# Fitting a minibinder to a *Streptomyces* AMP-binding protein

A surface that mixes aromatic rings with hydroxyls, charges and exposed backbone poses a chemical problem: a binder must cover the greasy parts without leaving polar groups stranded. Here that surface belonged to an AMP-binding protein from *Streptomyces europaeiscabiei*, and the binder had 75 residues and three helices. All structures and outcomes below were computed, and none was measured.

Target sequence: MELIPAHLLQPCFQRLAGGTGVRRGDRVLTQLPTTRELTAIFYGTSRRGAVFVPVNPSMKTYHLGKVLENPEPRLVIVANESVDRMREITSVPVDGIGSVWCEIR

Starting binder: HMSFEEHMMDFMAEARKEAVGVKSALRYIRIMKERFPKALAKMRADGLSEEEIAEAKRQHQESLEVLREIAEAEQ

Predicted structure:
């Protein structure tokens, strides 16, 4: 699995910290196994004043559906291979964290 | 009794709670460095192995390197 190179983390951070769609008080939910990308999201959401909602990567679909309803997040970030599954669960905007996340989002 | 992954997530979440509104990656690094010894103590109290403790330390250093790169970009 190829991780996001460190020099690309700055563009990803800019999208979270200063990008469109996430404002102070908005909730950002993540279901991610890696600590590297999570670190950038933890900092970016803190800087933005967003509410960060990390969930365990092993959380089952039923429980995840409940978390997503109450309260509904503004943005969901998951591993690239989980994007399609997450979009079946919620209509909330879903971004993948993988190697192309910074280039197209 | 939390798993390794739950311990690491808890550490990052606790550091972030302290960092609400912080706009400097250098200050975020300070918060993480101050809190990480507490996270290690919790891991040891829960009986996590020395291999898991070593992995936690490796991941923590990788996280600090990410924040340091962000801090340089903030210059």
């Amino acid at each position: 699995m190829e991780l996001i190179p460190a020099h690309l983390l700055q563009p990803c951070f800019q999208r979270l910290a200063g990008g469109t769609g996430v404002r102070r008080g908005d909730r950002v939910l993540t279901q991610l196994p890696t600590t590297r990308e999570l670190t950038a999201i933890f900092y970016g959401t803190s800087r933005r004043g967003a509410v960060f909602v990390p969930v365990n990567p092993s959380m089952k679909t039923y429980h995840l559906g409940k978390v997503l309803e109450n309260p509904e997040p503004r943005l969901v970030i998951v591993a690239n291979e989980s994007v399609d599954r997450m979009r079946e669960i919620t209509s909330v905007p879903v971004d993948g964290i993988g190697s192309v996340w910074c280039e197209i989002r | 009794h939390m798993s390794f992954e739950e311990h690491m997530m808890d550490f990052m979440a606790e550091a972030r709670k302290e960092a609400v509104g912080v706009k400097s990656a250098l200050r975020y690094i300070r918060i993480m460095k101050e809190r990480f010894p507490k996270a290690l103590a919790k891991m040891r109290a829960d009986g996590l192995s020395e291999e898991e403790i070593a992995e936690a330390k490796r991941q923590h250093q990788e996280s600090l390197e990410v924040l340091r790169e962000i801090a340089e970009a903030e210059q």

Each mutant carried one or two swaps in the binder and was compared with the parent sequence, the best design up to that point.

## Phenylalanine in place of Met9, serine in place of Glu62

The Phe9/Ser62 mutant was predicted to bind less tightly than the parent sequence. Met9, in helix 1, had lain against the target's Leu38, Phe42 and Pro54, and Glu62, in helix 3, against its Arg36. The mutant had no reliable placement, so neither swap could be singled out.

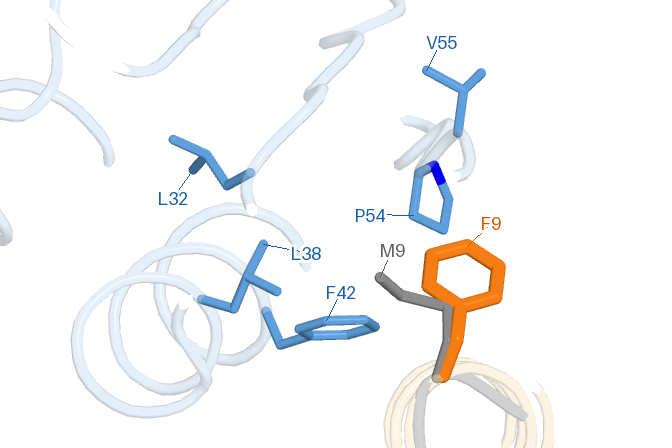
Phenylalanine in place of Met9, overlaid on the parent's pose near target Leu38, Phe42 and Pro54, with the old side chain gray, the new orange and the target blue. These views use one predicted model apiece and draw its polar contacts as dashes; some don't hold up in repeat predictions, and the text doesn't count them.

## Glutamine in place of Arg16, phenylalanine in place of Met32

Predicted binding of the Gln16/Phe32 mutant outperformed the parent's. In helix 1, Arg16 had hydrogen-bonded to target Thr45 and the Ala50 backbone. The shorter, neutral Gln16 bonded to Ser46 and the backbones of Ala50 and Phe52, an amide being well suited to exposed strand backbone. In helix 2, Phe32 reached target Phe42, where methionine had made no lasting contact. Either swap could have helped, and both were carried forward.

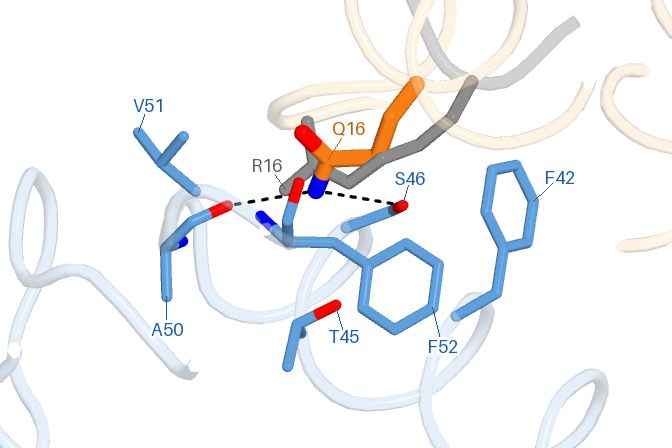
Glutamine in place of Arg16, with target Phe42, Ser46, Ala50 and Phe52.

## Tryptophan in place of Met9, isoleucine in place of Gln16

With Trp9 and Ile16, binding was expected to weaken. Tryptophan kept methionine's partners and added target Thr34, Asn56 and Pro57, but isoleucine could make none of glutamine's hydrogen bonds, and binder Met12 lost touch with target Leu38 and Phe52. Wider coverage apparently did not repay these losses.

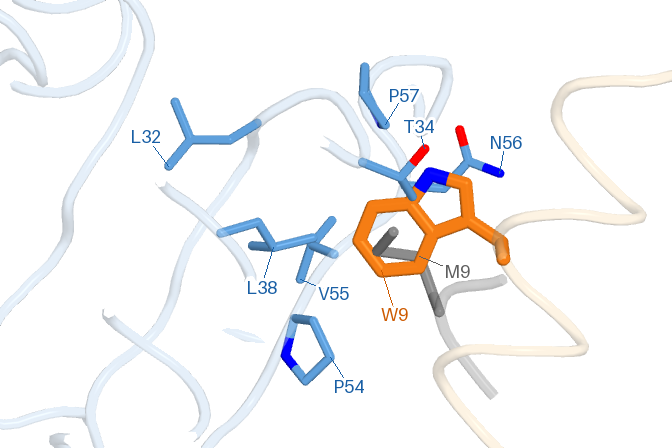
Tryptophan in place of Met9, with target Thr34, Leu38, Pro54 and Pro57.

## Isoleucine in place of Met12, histidine in place of Phe32

The Ile12/His32 mutant was modelled as binding far less tightly, with no dependable pose. Met12, in helix 1, had rested on target Leu38, Phe42 and Phe52, and Phe32 also on Phe42. A branched side chain and a polar ring may have suited this greasy patch poorly.

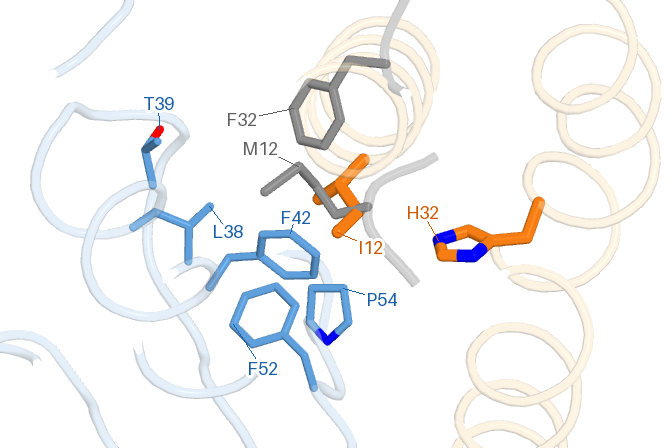
Isoleucine in place of Met12 and histidine in place of Phe32, with target Leu38, Phe42 and Phe52.

## Valine in place of Met12, aspartate in place of Glu69

In the prediction, the Val12/Asp69 mutant underperformed the parent sequence. Valine kept target Phe42 and Phe52 but lost Leu38. In helix 3, aspartate still touched target Ala6 but lacked glutamate's hydrogen bond to its backbone. Both swaps shortened a side chain, so lost reach was a plausible cause.

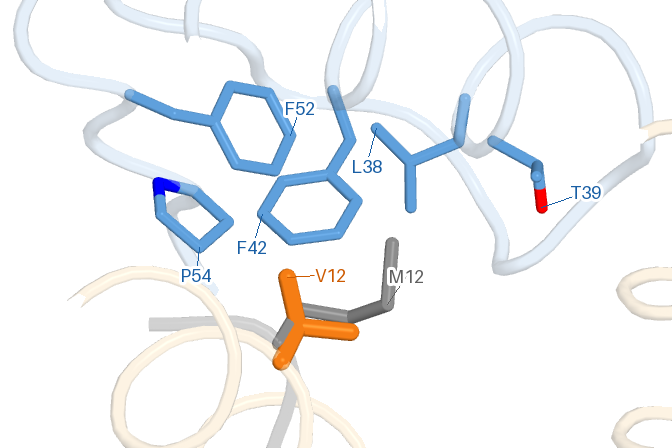
Valine in place of Met12, with target Leu38, Phe42 and Phe52.

## Methionine in place of Tyr28

With Met28 in helix 2, binding was expected to strengthen. Methionine stayed on target Phe42 and Tyr43, giving up tyrosine's contact with Ser46 and hydrogen bond to the Arg47 backbone. Meanwhile binder Ala19, Val22 and Lys23 gained backbone hydrogen bonds to target Ser46, Arg47 and Tyr43, respectively. Removing the hydroxyl may have let the binder's loop settle. This mutant became the parent sequence.

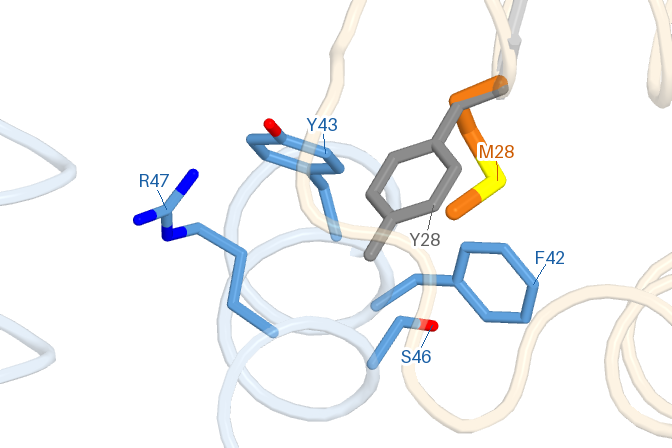
Methionine in place of Tyr28, with target Phe42, Tyr43, Ser46 and Arg47.

## Tyrosine in place of Met12, glutamine in place of Leu67

The Tyr12/Gln67 mutant was predicted to bind much less tightly and found no convincing pose. Leu67, in helix 3, had packed against target Thr39 and Tyr43. Glutamine made that spot polar, while tyrosine may have been too bulky for Met12's niche.

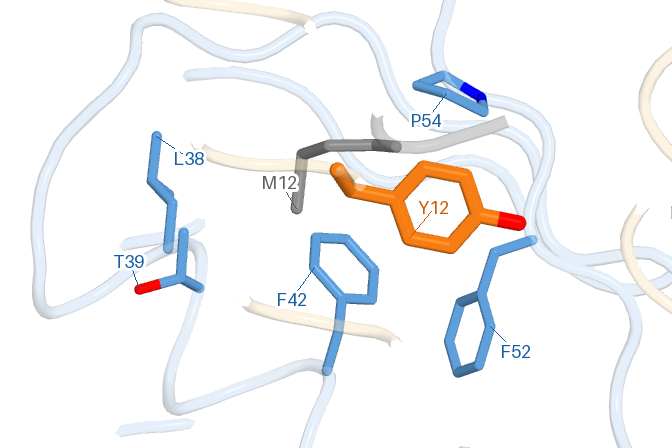
Tyrosine in place of Met12, with target Leu38, Phe42 and Phe52.

## Isoleucine in place of both Gln16 and Leu67

Computed binding of the Ile16/Ile67 mutant fell far below the parent's, and its placement was uncertain. The swaps removed the amide that had bonded to the target's Ala50 backbone and reshaped the side chain on its Thr39 and Tyr43. Either could have been costly.

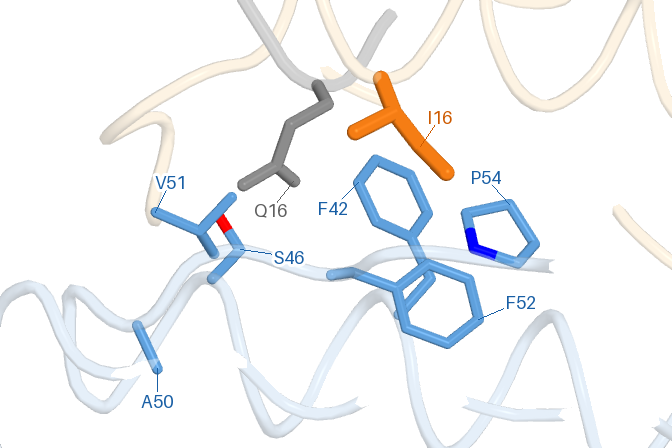
Isoleucine in place of Gln16, with target Phe42, Ala50, Val51 and Phe52.

## Alanine in place of Val20

With Ala20, binding was expected to stay about the same. Val20, in the loop after helix 1, had leaned on target Gly49, whereas alanine only grazed Ser46, and binder Val22 lost its backbone bond to target Arg47. These contacts seemed dispensable, and the parent was kept.

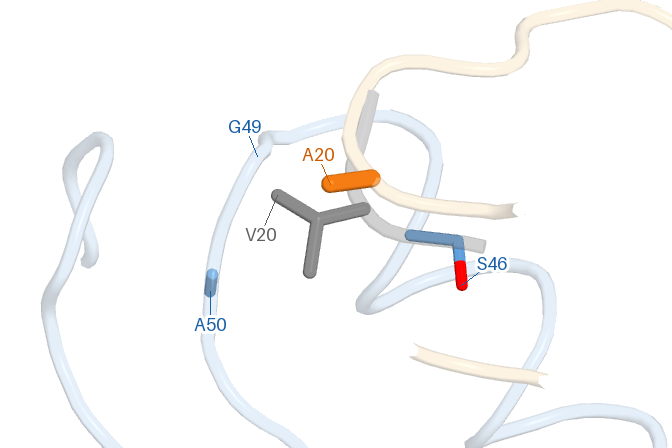
Alanine in place of Val20, with target Ser46, Gly49 and Ala50.

## Arginine in place of Lys23, isoleucine in place of Leu67

The Arg23/Ile67 mutant was predicted to bind less tightly. Lys23, in the loop, had packed against target Arg47 and made backbone hydrogen bonds with it and Tyr43. Arginine lost these and set its positive charge near Arg47, and neighboring loop bonds also disappeared. Ile67 kept target Thr39 but lost Tyr43, a second possible cause.

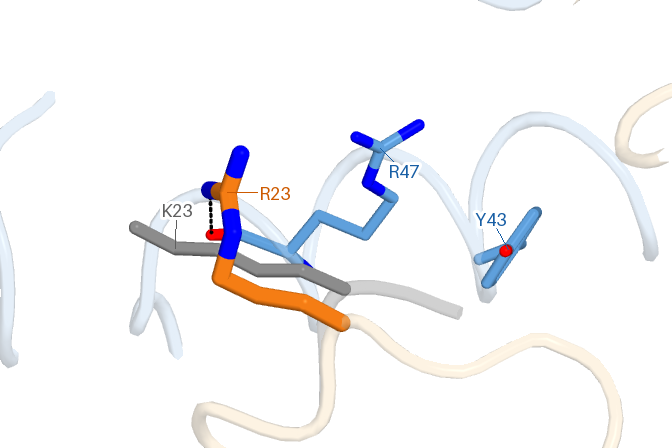
Arginine in place of Lys23, with target Tyr43 and Arg47.

## Histidine in place of Gly21, leucine in place of Ser63

Modelled binding of the His21/Leu63 mutant underperformed the parent's. In the loop, histidine traded glycine's backbone bond with target Ser46 for contacts with Arg24 and Gly49, including a hydrogen bond to Arg24. In helix 3, leucine touched target Thr34 and Thr39 but lacked serine's hydrogen bond to Thr39. The new contacts apparently did not compensate.

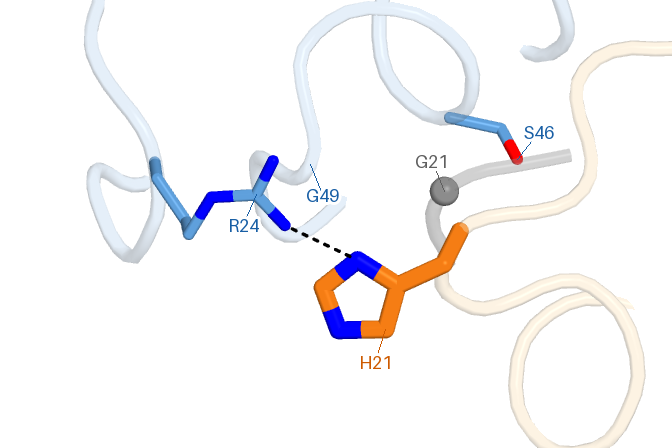
Histidine in place of Gly21, with target Arg24, Ser46 and Gly49.

## Isoleucine in place of Val22

With Ile22, predicted binding persisted essentially unchanged, so the parent stayed. This loop position lost its backbone bond with target Arg47 and merely brushed Ser46 and Arg47. The target's Ser46 gained a hydrogen bond from binder Gln16 and lost one with Ala19, perhaps an even exchange.

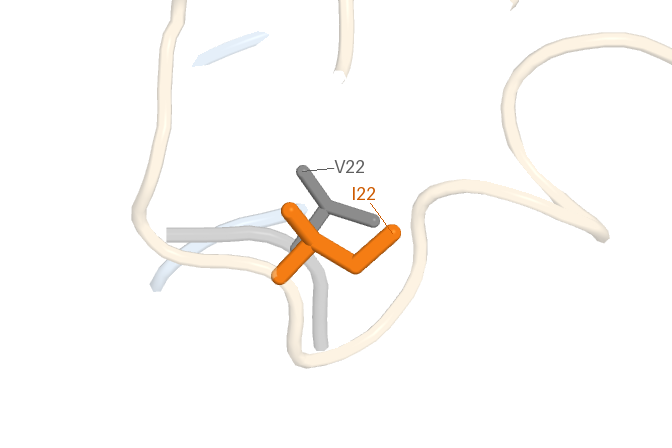
Isoleucine in place of Val22, with no target residue near enough to draw.

## Tyrosine in place of Ala19, proline in place of Glu62

The Tyr19/Pro62 mutant was predicted to bind far less tightly and had no trustworthy pose. Ala19, ending helix 1, had sat against target Phe42 and Ser46, where a ring might not fit. Glu62 had touched target Thr35, and proline, lacking a backbone NH, could have disrupted helix 3.

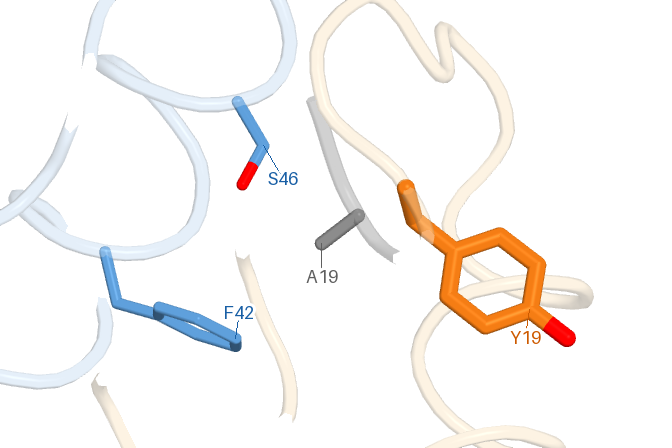
Tyrosine in place of Ala19, with target Phe42 and Ser46.

## Asparagine in place of Gly21, histidine in place of Ser63

Computed binding of the Asn21/His63 mutant paralleled that of the parent, which was retained. Asparagine, which often adopts glycine-like backbone angles, preserved the bond with target Ser46 and added contact with Gly49. Histidine touched target Thr39 without serine's hydrogen bond, suggesting that this bond was not essential.

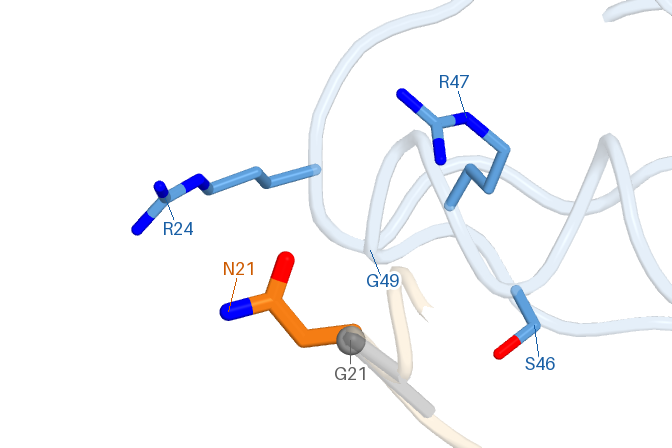
Asparagine in place of Gly21, with target Arg24, Ser46 and Gly49.

## Phenylalanine in place of Met28, threonine in place of Val66

With Phe28 and Thr66, binding was expected to strengthen. Phenylalanine kept target Phe42 and Tyr43 and added Ser46, restoring a ring without tyrosine's hydroxyl. In helix 3, threonine touched target Arg36 and Thr39 as valine had, though its polarity may have suited them better. The credit could not be divided, and both swaps were carried forward.

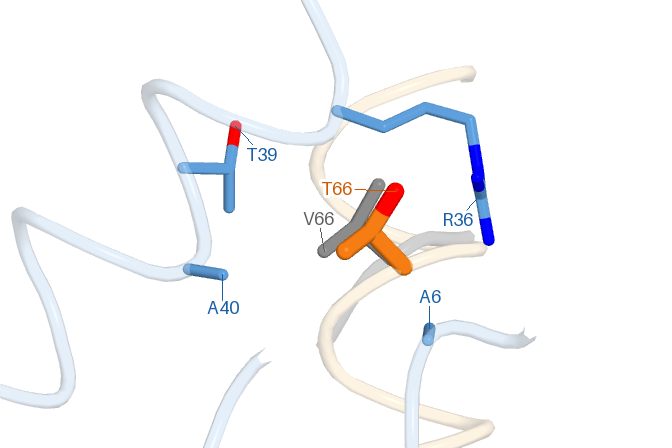
Threonine in place of Val66, with target Ala6, Arg36, Thr39 and Ala40.

## Serine in place of Gly21, phenylalanine in place of Glu69

The Ser21/Phe69 mutant was predicted to bind far less tightly, and no pose was secure. Glu69 had formed a salt bridge with target Arg36 and a hydrogen bond to the Ala6 backbone, neither possible for a phenyl ring. Serine may also have disturbed the loop's bond with target Ser46.

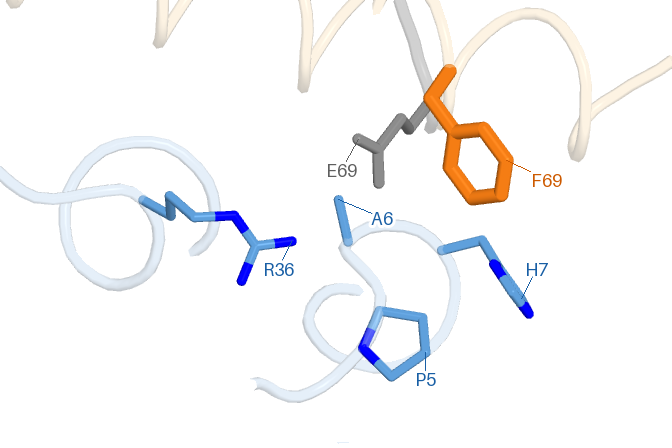
Phenylalanine in place of Glu69, overlaid on the parent's pose near target Ala6, His7 and Arg36.

## The final design and what the target wanted

The best design carried Gln16, Phe28, Phe32 and Thr66. It had a confidently modelled interface and was predicted to bind far better than the starting binder.

Final binder: HMSFEEHMMDFMAEAQKEAVGVKSALRFIRIFKERFPKALAKMRADGLSEEEIAEAKRQHQESLETLREIAEAEQ

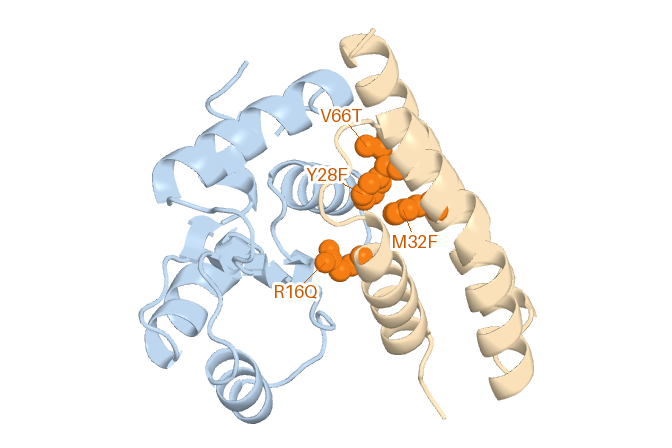
The final complex, with the target pale blue, the binder pale orange and side chains changed from the start as orange spheres.

The predictions favored nonpolar cover for the target's Phe42, Tyr43 and nearby hydrophobic residues. On the binder, that meant flexible methionines at 9 and 12, phenylalanines at 28 and 32, and leucine at 67. Around this core they favored polar partners: Gln16 for the target's strand backbone, Glu69 for its Arg36 and Ala6, and a loop whose backbone could bond to its Tyr43, Ser46 and Arg47. The untested binder residues Ile70 and Glu74 also met target Tyr43, and Glu74 paired with Arg47.

Binder positions 20 and 22 tolerated small changes, as did asparagine at 21 together with histidine at 63. The predictions disfavored branched residues at 12 and 16, rings at 9, 12, 19 and 69, arginine at 23, proline at 62 and replacement of Leu67. Each of those warnings came from paired swaps, so none established the cost of a single residue.